# Designing a nanobody against an Actinomycetes carrier domain-containing protein

Target sequence: MKPDWNTVEIELLDNVFYAFDAEKVRASDDLPRDGMLDSLSIVAILESLIEATGQEEEAFDDAQATDFRNLGAIRELYERI

Starting nanobody binder, numbered sequentially along its chain: QVQLQESGGGLVQAGGSLRLSCAASGRTFDILNNGWFRQAPGKEREFVAAITIVRDRTKYVDSVKGRFTISRDNSKNTVYLEMNSLKPEDTAVYYCGANPSLSGRYMGVGDIDYWGQGTQVTVSS

In silico complex, binder last:
Amino acid sequence: MKPDWNTVEIELLDNVFYAFDAEKVRASDDLPRDGMLDSLSIVAILESLIEATGQEEEAFDDAQATDFRNLGAIRELYERI
Amino acid sequence: QVQLQESGGGLVQAGGSLRLSCAASGRTFDILNNGWFRQAPGKEREFVAAITIVRDRTKYVDSVKGRFTISRDNSKNTVYLEMNSLKPEDTAVYYCGANPSLSGRYMGVGDIDYWGQGTQVTVSS
Repeated sequence: MKPDWNTVEIELLDNVFYAFDAEKVRASDDLPRDGMLDSLSIVAILESLIEATGQEEEAFDDAQATDFRNLGAIRELYERI
Repeated sequence: QVQLQESGGGLVQAGGSLRLSCAASGRTFDILNNGWFRQAPGKEREFVAAITIVRDRTKYVDSVKGRFTISRDNSKNTVYLEMNSLKPEDTAVYYCGANPSLSGRYMGVGDIDYWGQGTQVTVSS
């Protein structure tokens, strides 16, 4: 089974969102609007989720930009894979 | 909102080359798939090439494979189409298009959320 979300969240905060206060990242409902996420961040998040799940990248074929808007959306993406 | 602006079109002799650019501005987070399309007079707009944000995967219509190259510069929010060995049948208005999907399978004309205004490419014999 894949790691629980708490483990994945910590890795994202440490490796993707390291430039930002973790509590501000958690509190944001729109990370791009708040200046904490861009398209390069999405690539890094996807690579972390692929590594964590052991899935092939085709598992993310239905993912869209809105799946990365905030940590809650990323969690939902992670949990449906 | 996202705005797309094409540039680099023009008149070129057969066998020549052009490089098209598509600059994106506004909320560029919403455009993860980018593509080039073209429409010749009296014909439907057709897919030419696409590139995804993830791993820069590319897809081409068969008639341009080996001659056209799509690429992306994320630091400039710009997508390019390098067109080599141009033929008169490449004459068309070229449009860039984009959508928020991560998968290149969603790059049909009906899948595009944002279009540029188009740039004319004319290849003379």

All structures and binding outcomes here are computed predictions, and none has been tested by experiment.

## Step 1: Val54→Asn, Arg57→Ile and Leu102→Asp

In the binder, Val54 grazes target Leu46 and Glu57, Arg57 forms a salt bridge with that glutamate, and Leu102 rests against target Leu46, Ala63 and Phe68. How does binding respond to Val54→Asn, Arg57→Ile and Leu102→Asp?

Result: Predicted binding is impaired, so the starting design stays. No reliable pose emerges. Placing a charge against a hydrophobic patch may be costly, though the three effects cannot be separated.

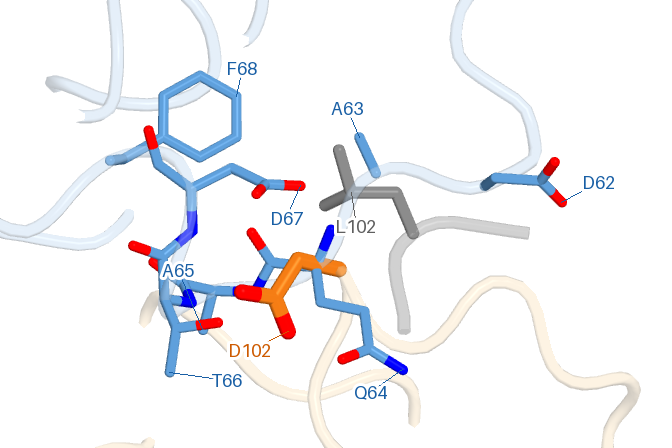
Leu102→Asp overlaid on the earlier pose, with the old side chain gray, the new one orange and target residues, including Ala63 and Phe68, blue. These views use one predicted model apiece and draw its polar contacts as dashes; the discussion ignores those that don't recur across predictions.

## Step 2: Val54→Leu and Asp56→Arg

Binder Val54 only just reaches target Leu46 and Glu57, while Asp56 has no steady partner. Do Val54→Leu and Asp56→Arg loosen the binder's hold?

Result: No, the predicted hold becomes firmer, and both are kept. Leu54 fits against target Val43, Leu46 and Glu57, and Arg56 also meets that glutamate. Binder Arg57 gains a salt bridge to target Asp61, while binder Arg27 and Arg55 lose theirs. Fuller hydrophobic packing and a charge better suited to this acidic surface may both contribute.

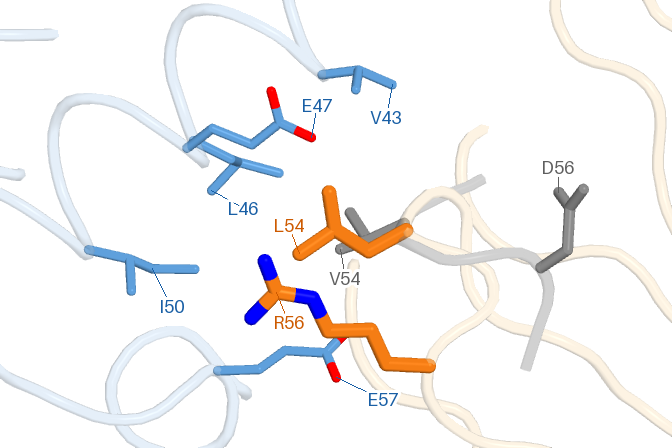
Val54→Leu and Asp56→Arg with target Val43, Leu46, Glu47 and Glu57.

## Step 3: Leu32→Ser

Binder Leu32, in CDR1, lies against target Ile42 and Ala65. If we introduce Leu32→Ser, should we expect improvement?

Result: No, expect a large decline, and leucine stays. The variant cannot be placed with confidence. Serine is probably too small and polar to cover these nonpolar residues.

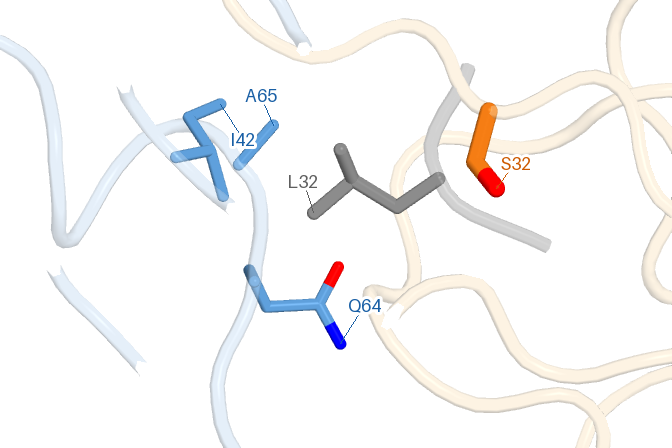
Leu32→Ser overlaid on the earlier pose, with target Ile42, Gln64 and Ala65.

## Step 4: Phe29→Lys and Ser103→Asp

Binder Phe29 contacts target Pro32, Leu37, Ile42, Ala65 and Phe68, and Ser103 in CDR3 meets target Asp61. Would adding Phe29→Lys and Ser103→Asp improve on the best design so far?

Result: No, a setback is predicted, and the pair is dropped. The pose is uncertain. Lysine's charge may suit the largely hydrophobic site poorly, but its effect is not isolated.

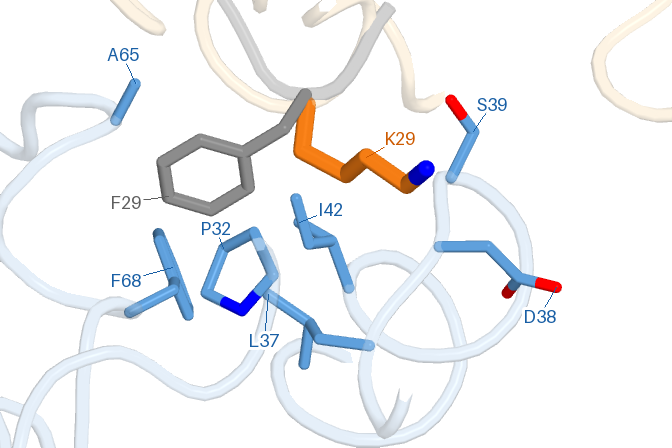
Phe29→Lys with target Pro32, Leu37, Ile42 and Phe68.

## Step 5: Thr52→Gln and Tyr106→Phe

Binder Thr52 and Tyr106 hydrogen-bond to target Glu57 and Asp62, respectively. Is binding up, down or flat after Thr52→Gln and Tyr106→Phe?

Result: Down, in the prediction, and neither is kept. There is no dependable pose to inspect. Phenylalanine lacks tyrosine's hydroxyl, but the cost could instead come from the longer glutamine fitting poorly where threonine bonds.

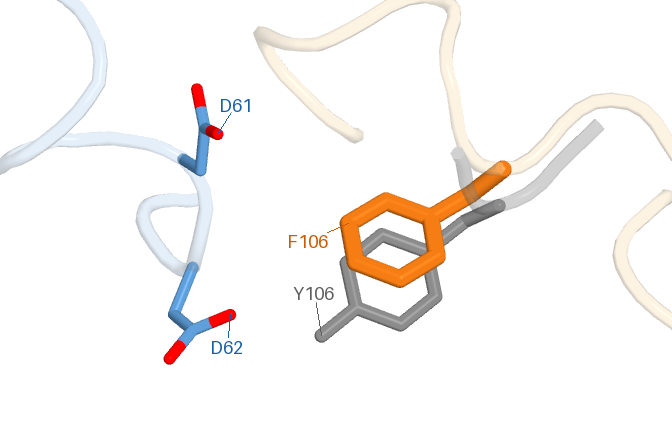
Tyr106→Phe with target Asp61 and Asp62.

## Step 6: Phe29→Thr

Binder Phe29, in CDR1, spans target Pro32, Leu37, Ile42, Ala65 and Phe68. Does Phe29→Thr reduce affinity?

Result: No, predicted affinity rises greatly, and threonine is carried forward. It keeps target Pro32, Leu37 and Ile42 as partners, gives up Ala65 and Phe68, and adds Asp38. Binder Arg27 regains its salt bridge to target Asp30, and binder Leu32 reaches target Gln64, though binder Tyr106 loses its hydrogen bond. A compact side chain may let the loop settle better than a bulky ring does.

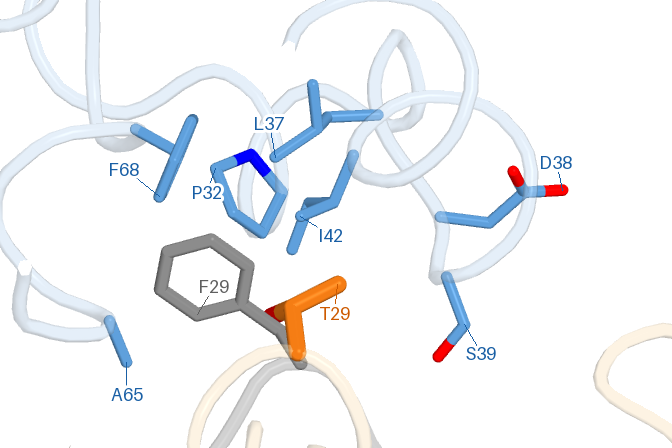
Phe29→Thr with target Pro32, Leu37, Asp38 and Ile42.

## Step 7: Thr29→Lys, Leu54→Asn and Leu102→Ile

Binder Thr29 sits by target Leu37 and Ile42. Binder Leu54 and Leu102 share target Leu46, and Leu102 also meets target Phe60 and Ala63. What do Thr29→Lys, Leu54→Asn and Leu102→Ile do to binding?

Result: Predicted binding is severely impaired, and all three are discarded. No convincing pose is found. Added charge, added polarity and altered branching could each disturb these mostly nonpolar contacts.

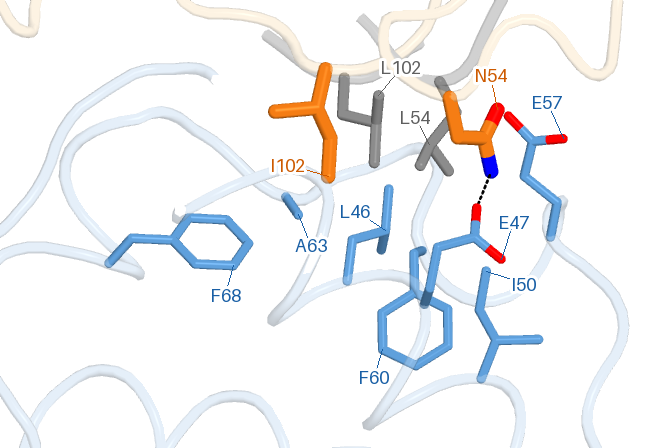
Leu102→Ile and Leu54→Asn with target Leu46, Glu57, Phe60 and Ala63.

## Step 8: Ile31→Val and Asn34→Met

In CDR1, Ile31 brushes target Ala65 and Asn34 makes no lasting contact. Do Ile31→Val and Asn34→Met weaken the binder's hold?

Result: No, the modelled hold is about the same, and the pair is not adopted. Neither new residue steadily touches the target. Shifts elsewhere may cancel out: for example, binder Arg57 gains a salt bridge to target Glu57 as binder Arg56 loses one to target Glu47.

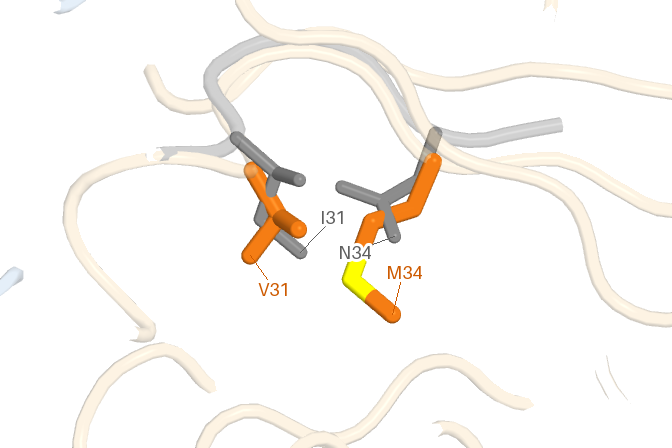
Ile31→Val and Asn34→Met, with no target residue close enough to draw.

## Step 9: Leu32→His and Arg57→His

Binder Leu32 now touches target Ile42, Gln64, Ala65 and Phe68, while binder Arg57 lies along target Glu58 and pairs with target Asp61. Should we expect Leu32→His and Arg57→His to help?

Result: No, expect a steep decline, so neither is retained. The binding geometry is unresolved. Histidine is more polar than leucine and usually uncharged, so both the packing and the salt bridge may suffer.

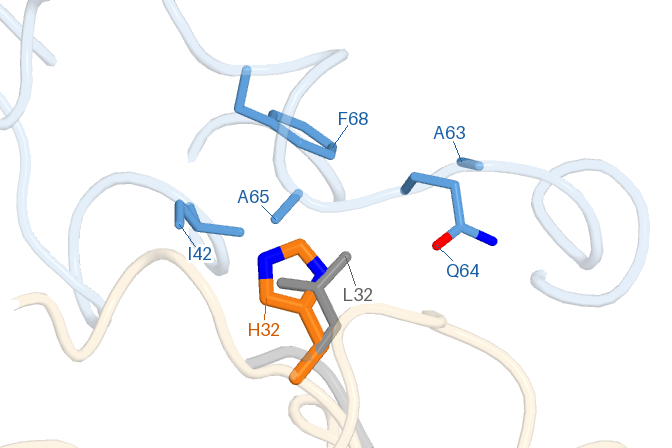
Leu32→His with target Ile42, Gln64, Ala65 and Phe68.

## Step 10: Arg27→Asp

Binder Arg27 forms a salt bridge with target Asp30 and touches target Pro32, but lies near the like charge of target Arg69. Would switching to the Arg27→Asp variant improve binding?

Result: No, it is a predicted setback, and arginine stays. Asp27 pairs with target Arg69, which also gains a hydrogen bond with binder Thr29. These gains apparently fail to repay the loss of arginine's contacts.

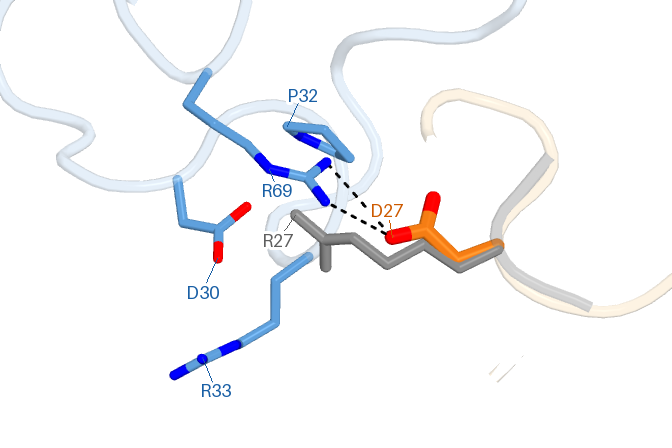
Arg27→Asp with target Asp30, Pro32, Arg33 and Arg69.

## Step 11: Arg27→Gln, Pro100→Lys and Ser103→Leu

In the binder, Arg27 pairs with target Asp30, Pro100 shares a backbone hydrogen bond with target Ala65, and Ser103 skims target Asp61. Up, down or flat: where does binding go after Arg27→Gln, Pro100→Lys and Ser103→Leu?

Result: Far down, as computed, and the set is dropped. Gln27 has no steady contact, Lys100 keeps the backbone bond, and Leu103 makes one with target Asp61. Losing the arginine's contacts or proline's rigidity could be responsible.

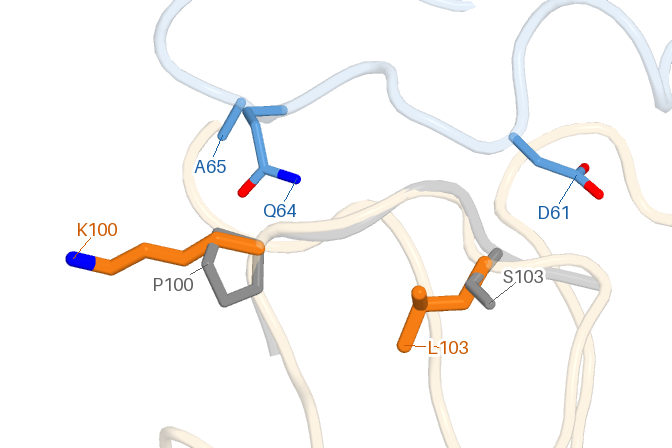
Pro100→Lys and Ser103→Leu with target Asp61, Gln64 and Ala65.

## Step 12: Arg55→Gly, Ser103→Asp and Tyr106→Arg

Binder Arg55 and Tyr106 now lack steady partners, and binder Ser103 lightly touches target Asp61. Do Arg55→Gly, Ser103→Asp and Tyr106→Arg reduce affinity?

Result: No, predicted affinity increases, and all three are kept. Asp103 rests against target Asp61 and forms a backbone hydrogen bond with it, despite their like charges. Gly55 and Arg106 make no stable contact, while binder Arg57 gains a salt bridge to target Glu57. These contacts do not reveal which replacement helps.

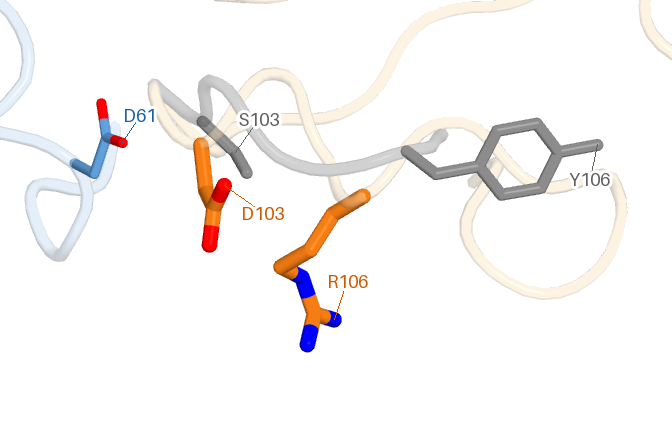
Ser103→Asp and Tyr106→Arg with target Asp61.

## Step 13: Ile53→Ala, Leu54→Val and Pro100→Asp

Binder Ile53 covers target Ile42 and Val43, and its neighbour Leu54 covers target Val43, Leu46 and Glu57. Binder Pro100 bonds to the backbone of target Ala65. How does binding fare with Ile53→Ala, Leu54→Val and Pro100→Asp?

Result: Modelled binding is greatly impaired, and none is kept. Ala53 scarcely reaches target Val43 and Val54 loses it, while Asp100 retains the backbone bond. Thinner hydrophobic packing is a plausible cause, though replacing proline may also matter.

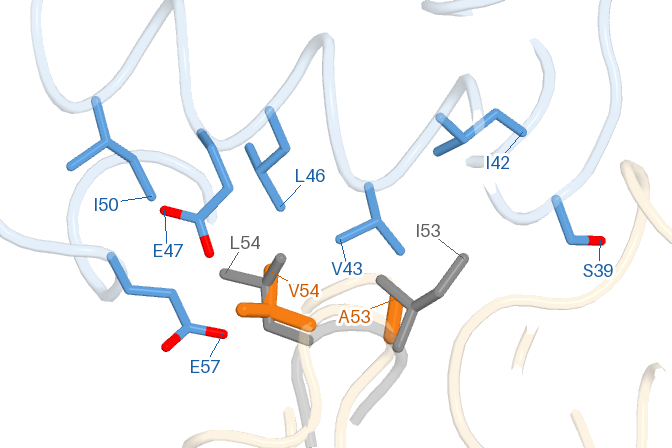
Leu54→Val and Ile53→Ala with target Ile42, Val43, Leu46 and Glu57.

## Step 14: Arg56→Leu

Binder Arg56, in CDR2, forms a salt bridge with target Glu47. Does Arg56→Leu lessen the binder's grip?

Result: No, the predicted grip is essentially unaffected, and arginine remains. Leucine leans against target Glu57 instead, which may offset the lost salt bridge.

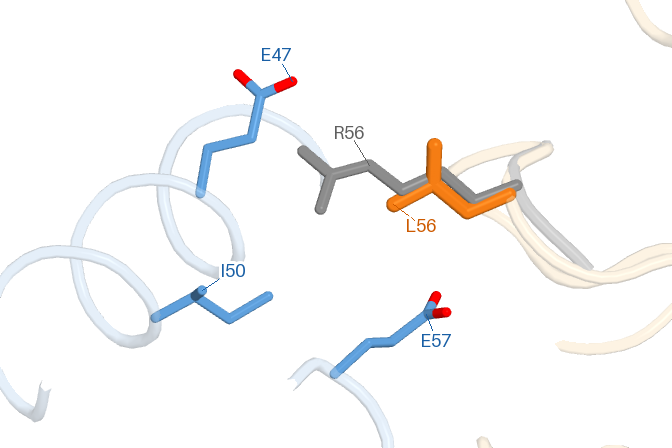
Arg56→Leu with target Glu47, Ile50 and Glu57.

## Step 15: Ile31→Val and Asn34→Met

Binder Ile31 still grazes target Ala65, and binder Asn34 has no steady partner. With the step 12 replacements in place, should we expect Ile31→Val and Asn34→Met to help?

Result: Yes, improvement is expected, and both are carried forward. Neither makes a lasting target contact. Binder Leu102 gains contact with target Phe68, while binder Asp103 loses its backbone bond. The benefit seems indirect, perhaps through loop shape, and the contrast with step 8 suggests that it depends on the surrounding sequence.

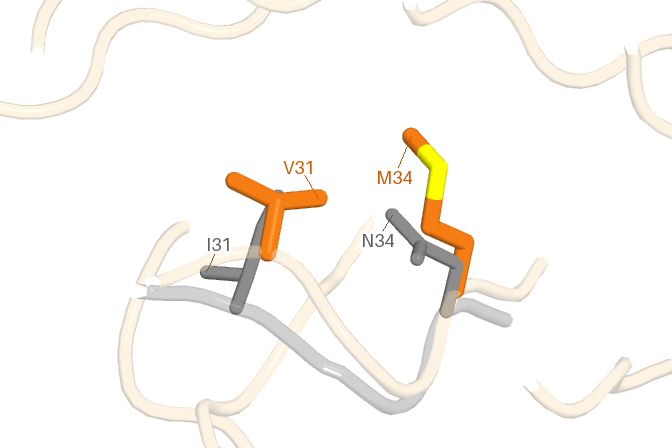
Ile31→Val and Asn34→Met, with no target residue near enough to show.

## Step 16: Thr28→Arg

Binder Thr28 has a backbone hydrogen bond with target Ser39. Would the Thr28→Arg variant improve on the best design so far?

Result: No, it is predicted to be a lateral move, and threonine stays. Arginine makes only glancing contact with target Ser39, suggesting that the hydrogen bond is not essential.

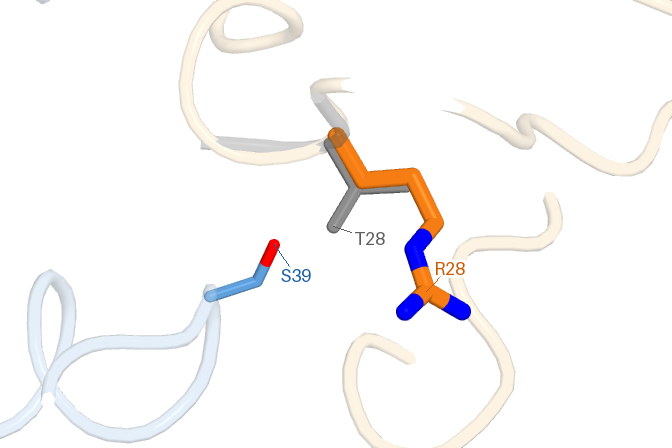
Thr28→Arg with target Ser39.

## Which design comes out best?

The design from step 15 has a confidently modelled interface and is predicted to bind far better than the start. It carries Phe29→Thr, Ile31→Val, Asn34→Met, Val54→Leu, Arg55→Gly, Asp56→Arg, Ser103→Asp and Tyr106→Arg.

Final sequence: QVQLQESGGGLVQAGGSLRLSCAASGRTTDVLNMGWFRQAPGKEREFVAAITILGRRTKYVDSVKGRFTISRDNSKNTVYLEMNSLKPEDTAVYYCGANPSLDGRRMGVGDIDYWGQGTQVTVSS

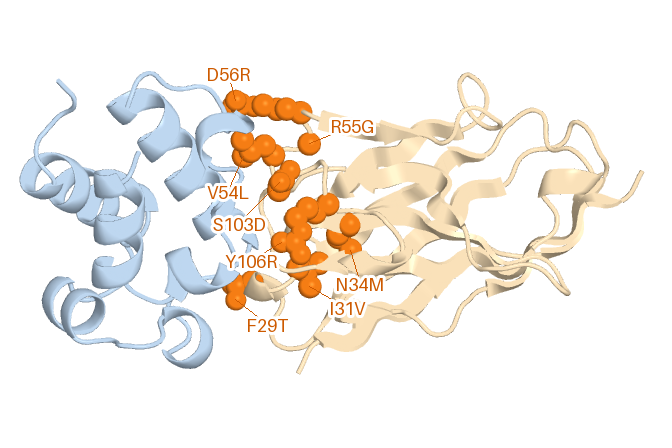
The whole final complex, with the target pale blue, the binder pale orange and side chains that differ from the start as orange spheres.

## What does this target want from a binder?

The predictions favor aliphatic side chains over the target's nonpolar surface: binder Leu32 on target Ile42 and Ala65, binder Ile53 and Leu54 across target Ile42, Val43 and Leu46, and binder Leu102 among target Leu46, Phe60, Ala63 and Phe68. At binder position 29, they strongly prefer compact threonine to phenylalanine.

Around this core, they favor binder Arg27 facing target Asp30 and binder Arg57 facing target Glu57 and Asp61. Hydrogen bonds join binder Thr52 to target Glu57, and the backbones of binder Pro100 and Leu102 to target Ala65 and Ala63. Binder positions 28 and 56 appear more tolerant.

The predictions argue most directly against serine at binder position 32 and aspartate at 27. Combined replacements also caution, less conclusively, against lysine at 29, polar residues at 54 or 102, smaller ones at 53 and 54, and giving up binder Arg57 or Pro100.